Side-chain changes in a nanobody directed against dTDP-4-dehydrorhamnose 3,5-epimerase

A protein surface made of strands and loops poses a mixed chemical problem. Its backbone groups and charged side chains need partners to replace the water that a binder displaces, while its nonpolar patches need a close fit. The site considered here, on dTDP-4-dehydrorhamnose 3,5-epimerase from Flavobacteriaceae, has all of these features, and the binder is a 124-residue nanobody. All structures and outcomes below are model predictions, and experiments might show different effects on binding.

Target sequence: MQFIETGFKDLWLIEPDIFQDQRGYFFEAFNAKEFKKSTGIDTVFVQQNQSKSTNNVLRGMHLQIGEAAQAKLVHILKGKVLDVVVDLRRGEPTFGNYYSVELSGENQRQLYVPRGMAHGFLVLEEDTLFTYSCDNYYNPQAELTLRYDDSDIQIEWPKLEGLKLSPKDQAGLDLKKVLEKMYG

Starting nanobody: EVQLVESGGGLVQPGGSLRLSCAASGRTSSVYVMGWYRQAPGKGRELVAGINARSGLAGYADSVKGRFTISRDNAKNTLYLQMNSLRPEDTAVYYCAFLVLLEVGDIYRLYPYWGQGTLVTVSS

Residues are numbered sequentially along each chain, not by an antibody scheme. Initially, the nanobody's CDR3 lies against target residues I4 to F8, L13, Y99 and R109. CDR1 and the framework meet the target's E92 to Y98 stretch, and CDR2 reaches from G96 to Q154 and E156. Each trial alters the template, meaning the best design so far, and is compared with it.

1. D106G in CDR3 increases predicted affinity. The aspartate forms a salt bridge with target R109, which glycine only grazes, and binder L57 gains contact with target L175. An exposed ion pair may repay little of its desolvation cost, and glycine may let the loop settle more comfortably. The change enters the template.

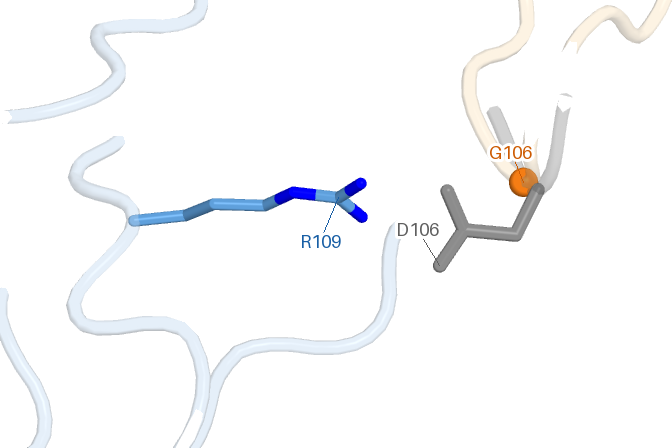
D106G beside target R109, with the old side chain in gray, the new one in orange and target residues in blue. These views use one predicted model apiece and draw its polar contacts as dashes; the text goes by what most predictions agree on, which may be fewer bonds.

2. Y32A in CDR1 leaves the ranking about the same. Tyrosine rests against target F8 and N97 and hydrogen bonds to the Y98 backbone, whereas alanine keeps only a marginal contact with N97. Binder L99 newly meets target P93, which may compensate, or the ring may simply contribute little. The template keeps Y32.

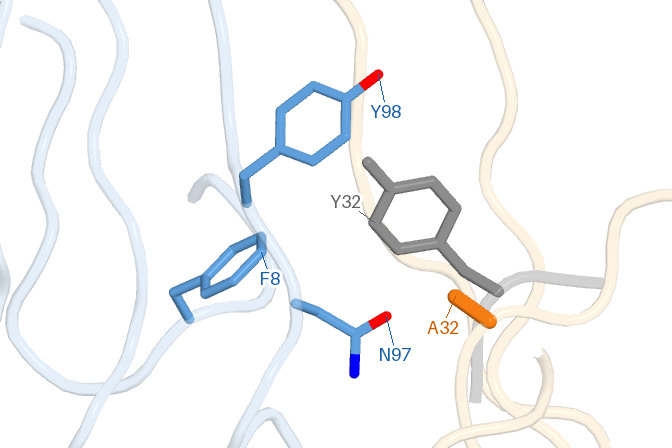
Y32A with target F8, N97 and Y98.

3. Y108H in CDR3 makes no appreciable difference to predicted affinity. Either residue hydrogen bonds to target Y99 through its own backbone, which probably explains why the rings are interchangeable. Binder L57 loses contact with target L175 at no evident cost. The template is unchanged.

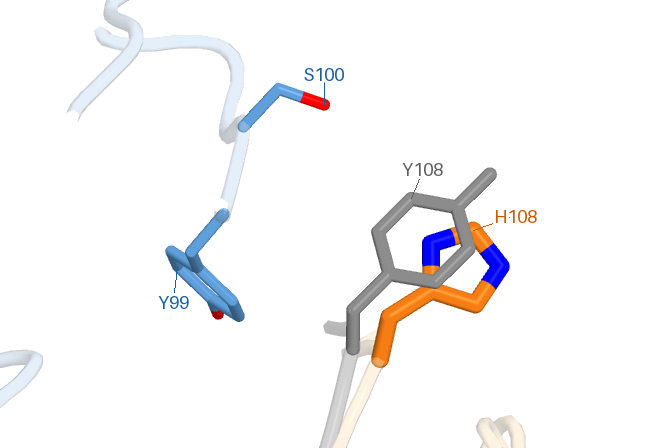
Y108H with target Y99 and S100.

4. N52D/Y108N gives a much poorer predicted binder, for which no reliable pose emerges. In the template, CDR2 residue N52 hydrogen bonds to the target's G96 backbone and N97, and Y108 bonds to target Y99. Aspartate lacks asparagine's side-chain donor and brings a charge toward an acidic region, but the loss cannot be assigned to either change. Both are discarded.

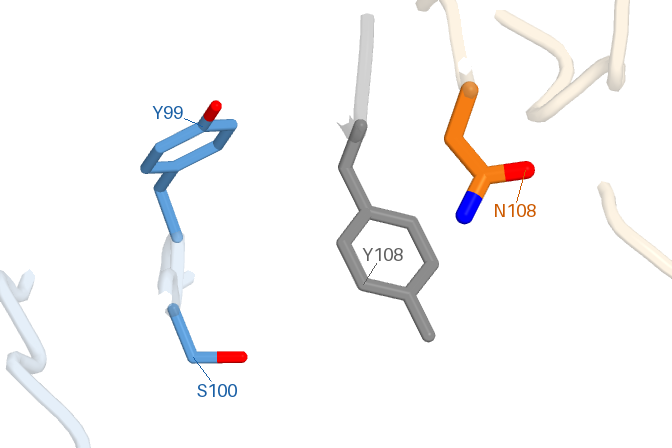
Y108N near target Y99 and S100, with the variant laid onto the template's pose.

5. With L110A in CDR3, the design ranks far lower and cannot be placed on the target with confidence. Leucine makes a backbone-to-backbone hydrogen bond with target T6 and lies against G7 and F8. Alanine has the same backbone groups, so the missing nonpolar bulk is the likely cause. L110 stays.

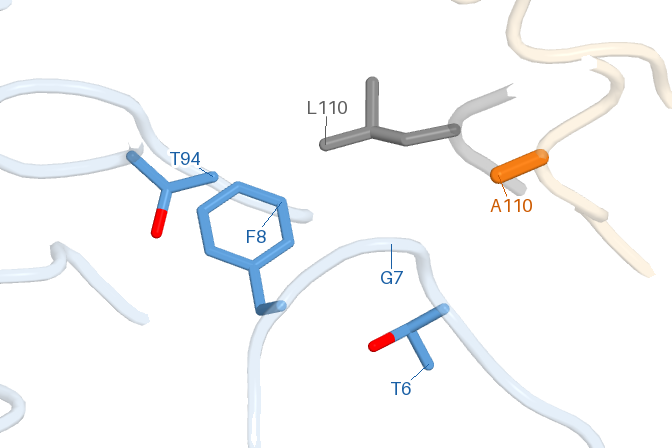
L110A with target T6, G7, F8 and T94.

6. Y32R makes the modelled interaction much stronger. Arginine retains the hydrogen bond to the target's Y98 backbone but gives up tyrosine's packing against F8 and N97. Binder R54 gains packing with target E156, while N52 loses its bond to target N97 and L57 leaves target L175. These contacts do not readily explain so large a gain. Since alanine was neutral, the benefit probably comes from something arginine adds, perhaps a charged donor for a backbone carbonyl. R32 joins G106 in the template.

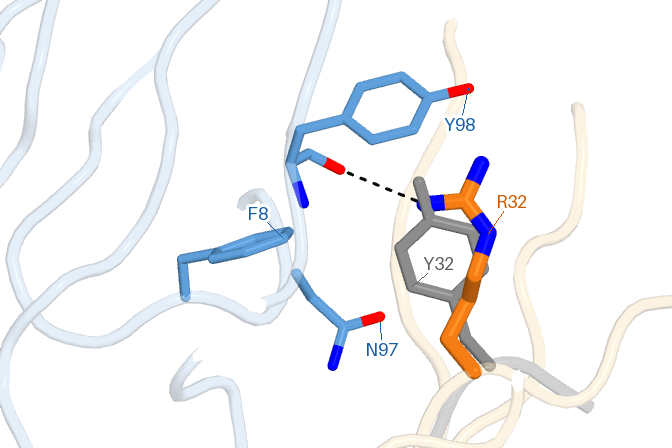
Y32R with target F8, N97 and Y98.

7. The S55D variant, altered in CDR2, is predicted to bind far worse. Serine sits against target D152, whereas aspartate finds no stable contact and the nanobody adopts a different pose. Repulsion between neighboring carboxylates is a plausible reason. The template retains serine.

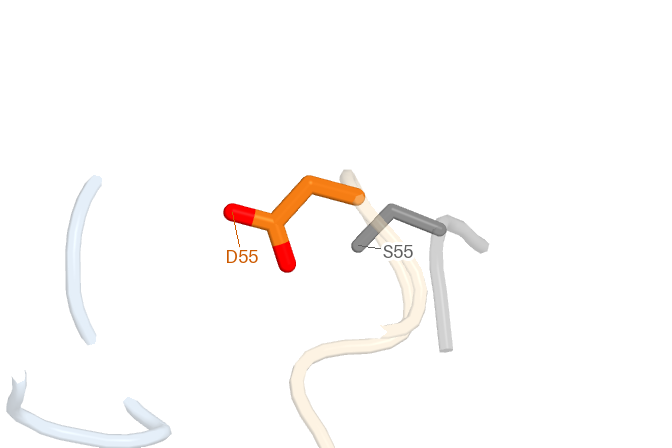
S55D, with the old binder laid onto the new pose and no target residue close enough to be drawn.

8. L110Y sharply decreases predicted affinity. Tyrosine preserves leucine's contacts with target T6, G7 and F8, and adds packing on T94 and a hydrogen bond to the Y98 backbone. However, binder R54 loses its hydrogen bond to target Y98 and its packing against E156. The larger ring may disturb the seating of the nanobody, so that added local contacts bring no net benefit. It is not adopted.

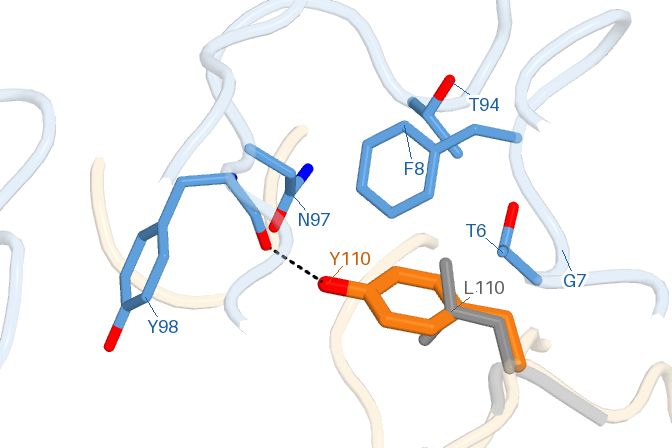
L110Y with target T6, G7, F8, T94, N97 and Y98.

9. R109S/L110Y ranks far below the template and yields no trustworthy pose. The CDR3 arginine being replaced lies against target I4, and serine is much shorter. L110Y is already costly alone but still allows a pose, which suggests that shortening binder residue 109 does further harm. Neither change is kept.

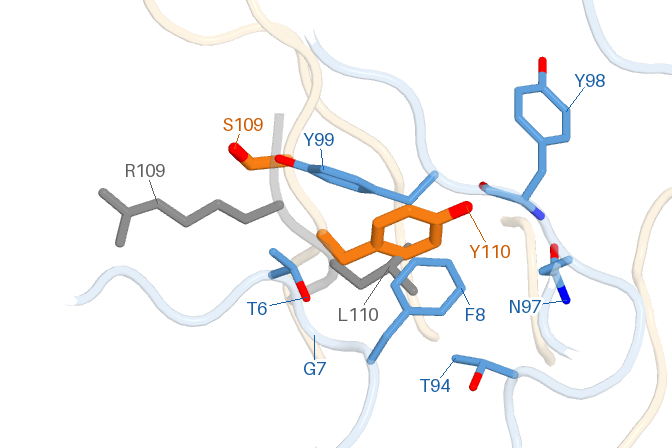
R109S/L110Y near target T6 to F8, T94 and N97 to Y99, with the variant laid onto the template's pose.

10. For N52Y, the modelled interaction gets weaker. Like asparagine, tyrosine hydrogen bonds to the target's G96 backbone, and it also reaches D152 and L175, but it does so in a different pose. The original arrangement may have too little room for a ring. N52 remains.

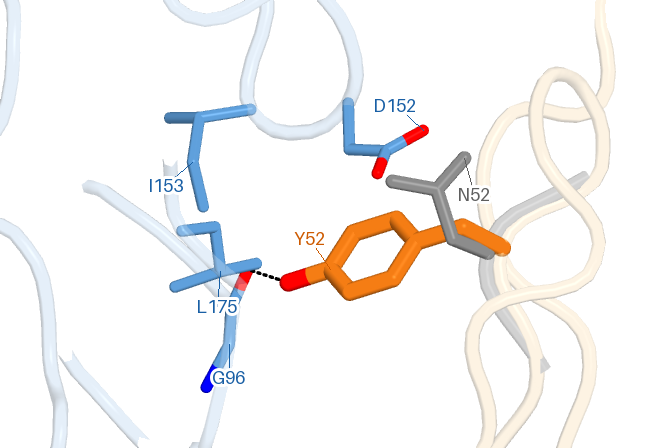
N52Y with target G96, D152, I153 and L175, the old binder laid onto the new pose.

11. R109A produces a far poorer predicted binder with no dependable pose. Binder R109 rests on target I4, presumably through the aliphatic part of its side chain. That contact seems modest for such a loss, so the arginine may also support the loop's shape or complement nearby acidic residues. The template keeps it.

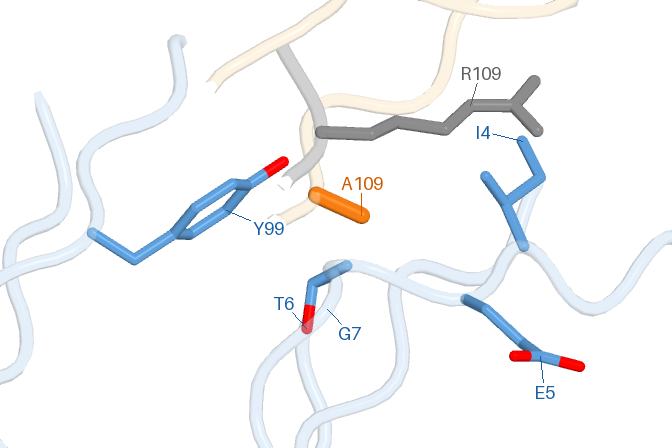
R109A near target I4 to G7 and Y99, with the variant laid onto the template's pose.

12. G59V/Y108P is predicted to bind better. In CDR2, valine reaches target F95 where glycine had no lasting contact. Proline preserves the backbone hydrogen bond to target Y99, necessarily through its carbonyl, and adds packing against Y99 and V101. Binder R32 now also lies against target Y98, R54 loses its bond to that residue, and K65 is no longer near the like charge of target R90. New nonpolar contact and a stiffer CDR3 could each help, although neither change is tested alone. Both are carried forward.

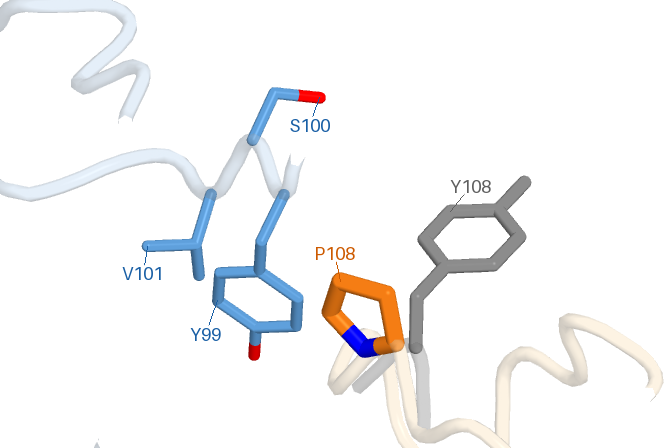
Y108P with target Y99, S100 and V101.

13. With R32L/L110F, predicted affinity decreases steeply. Leucine at 32 scarcely reaches target N97, and arginine's hydrogen bonds to N97 and Y98 and packing on Y98 disappear. Phenylalanine at 110 keeps target T6 and G7 but loses F8, and binder V33 leaves target T94. Earlier trials give reason to suspect both changes, and the template takes neither.

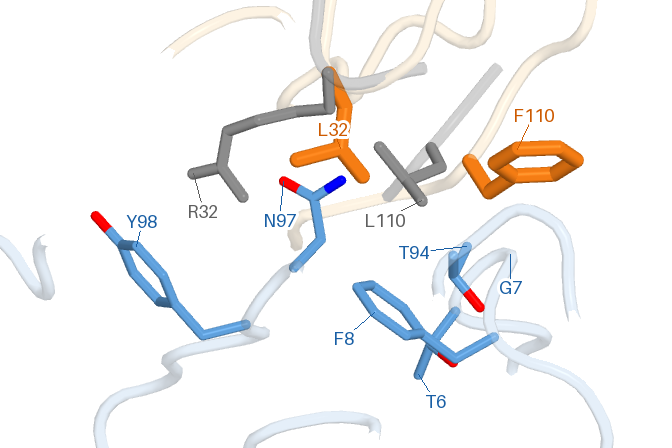
R32L/L110F with target T6 to F8, T94, N97 and Y98.

14. L99Y/L110Q in CDR3 ranks much lower, and its position on the target is unresolved. Binder L99 has no persistent target contact in the template, while glutamine puts a polar amide where L110 meets target G7 and F8. The loss fits a preference for leucine at 110, although tyrosine at 99 could also distort the loop. The pair is dropped.

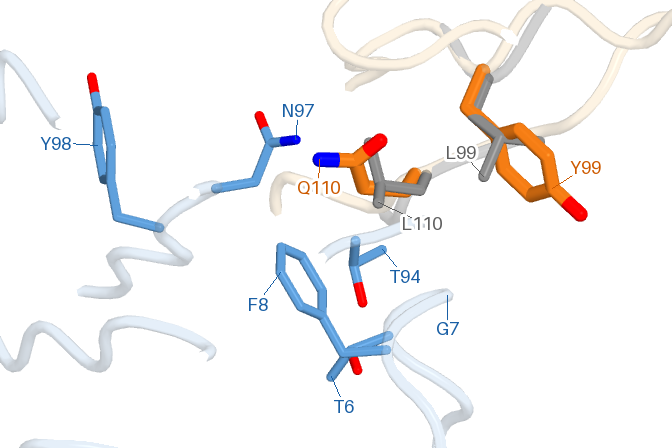
L99Y/L110Q near target T6 to F8, T94, N97 and Y98, with the variant laid onto the template's pose.

15. After I107T in CDR3, the modelled interaction is about as strong as before. Isoleucine touches target I4 and L13; threonine keeps I4 and exchanges L13 for a hydrogen bond to target R109. The polar gain may offset the nonpolar loss. I107 stays in the template.

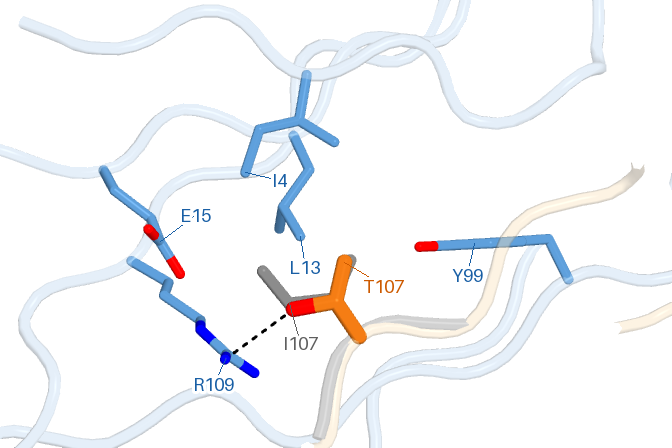
I107T with target I4, L13, E15, Y99 and R109.

16. P108L/L110H is predicted to bind much worse, and the pose shifts. Residue 108 trades target Y99 and V101 for a backbone hydrogen bond to S100 and contact with E156. Histidine at 110 keeps target F8 and bonds to the Y98 backbone, but loses T6 and G7. Binder R32 lets go of target N97 and Y98. A new salt bridge from binder R45 to target E5, and bonds from N52 and R54 to the target's P93 and D152 backbones, evidently do not compensate. CDR3 seems to slip out of register, through either change or both, and the pair is rejected.

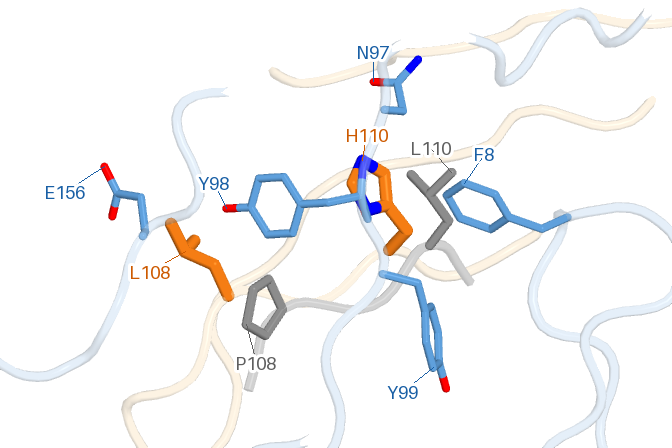
P108L/L110H with target F8, N97, Y98, Y99 and E156, the old binder laid onto the new pose.

The best design is the template from trial 12, carrying Y32R/G59V/D106G/Y108P. It ranks far higher than the starting nanobody, and its interface is predicted with confidence.

Final nanobody: EVQLVESGGGLVQPGGSLRLSCAASGRTSSVRVMGWYRQAPGKGRELVAGINARSGLAVYADSVKGRFTISRDNAKNTLYLQMNSLRPEDTAVYYCAFLVLLEVGGIPRLYPYWGQGTLVTVSS

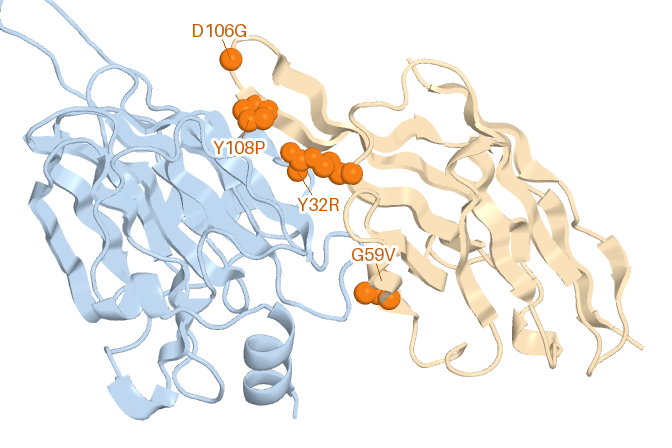
The final complex, with the target in pale blue, the binder in pale orange and side chains that differ from the start as orange spheres.

The predictions favor a binder whose CDR3 fits closely against the target's I4 to F8 segment. Position 110 prefers leucine against target G7 and F8, with its backbone bonded to T6; every variant replacing it ranks far lower, including alanine and tyrosine tested alone. Binder position 109 favors arginine over short side chains beside target I4. In CDR1, arginine at 32, bonded to the target's Y98 backbone, is strongly preferred to tyrosine.

In CDR2, the models favor a compact asparagine at 52 beside target G96 and serine at 55 beside D152. The final design also pairs binder R54 with target E156 and sets V33 and L47 against P93, although these positions are not varied. Valine at 59 against target F95 and proline at 108 against Y99 and V101 are favored as a pair. Glycine is preferred to aspartate at 106, and 107 accepts isoleucine or threonine. The predictions argue against a negative charge next to target D152, a bulky ring at binder position 52 or 110, and extra contacts that come at the expense of the existing pose.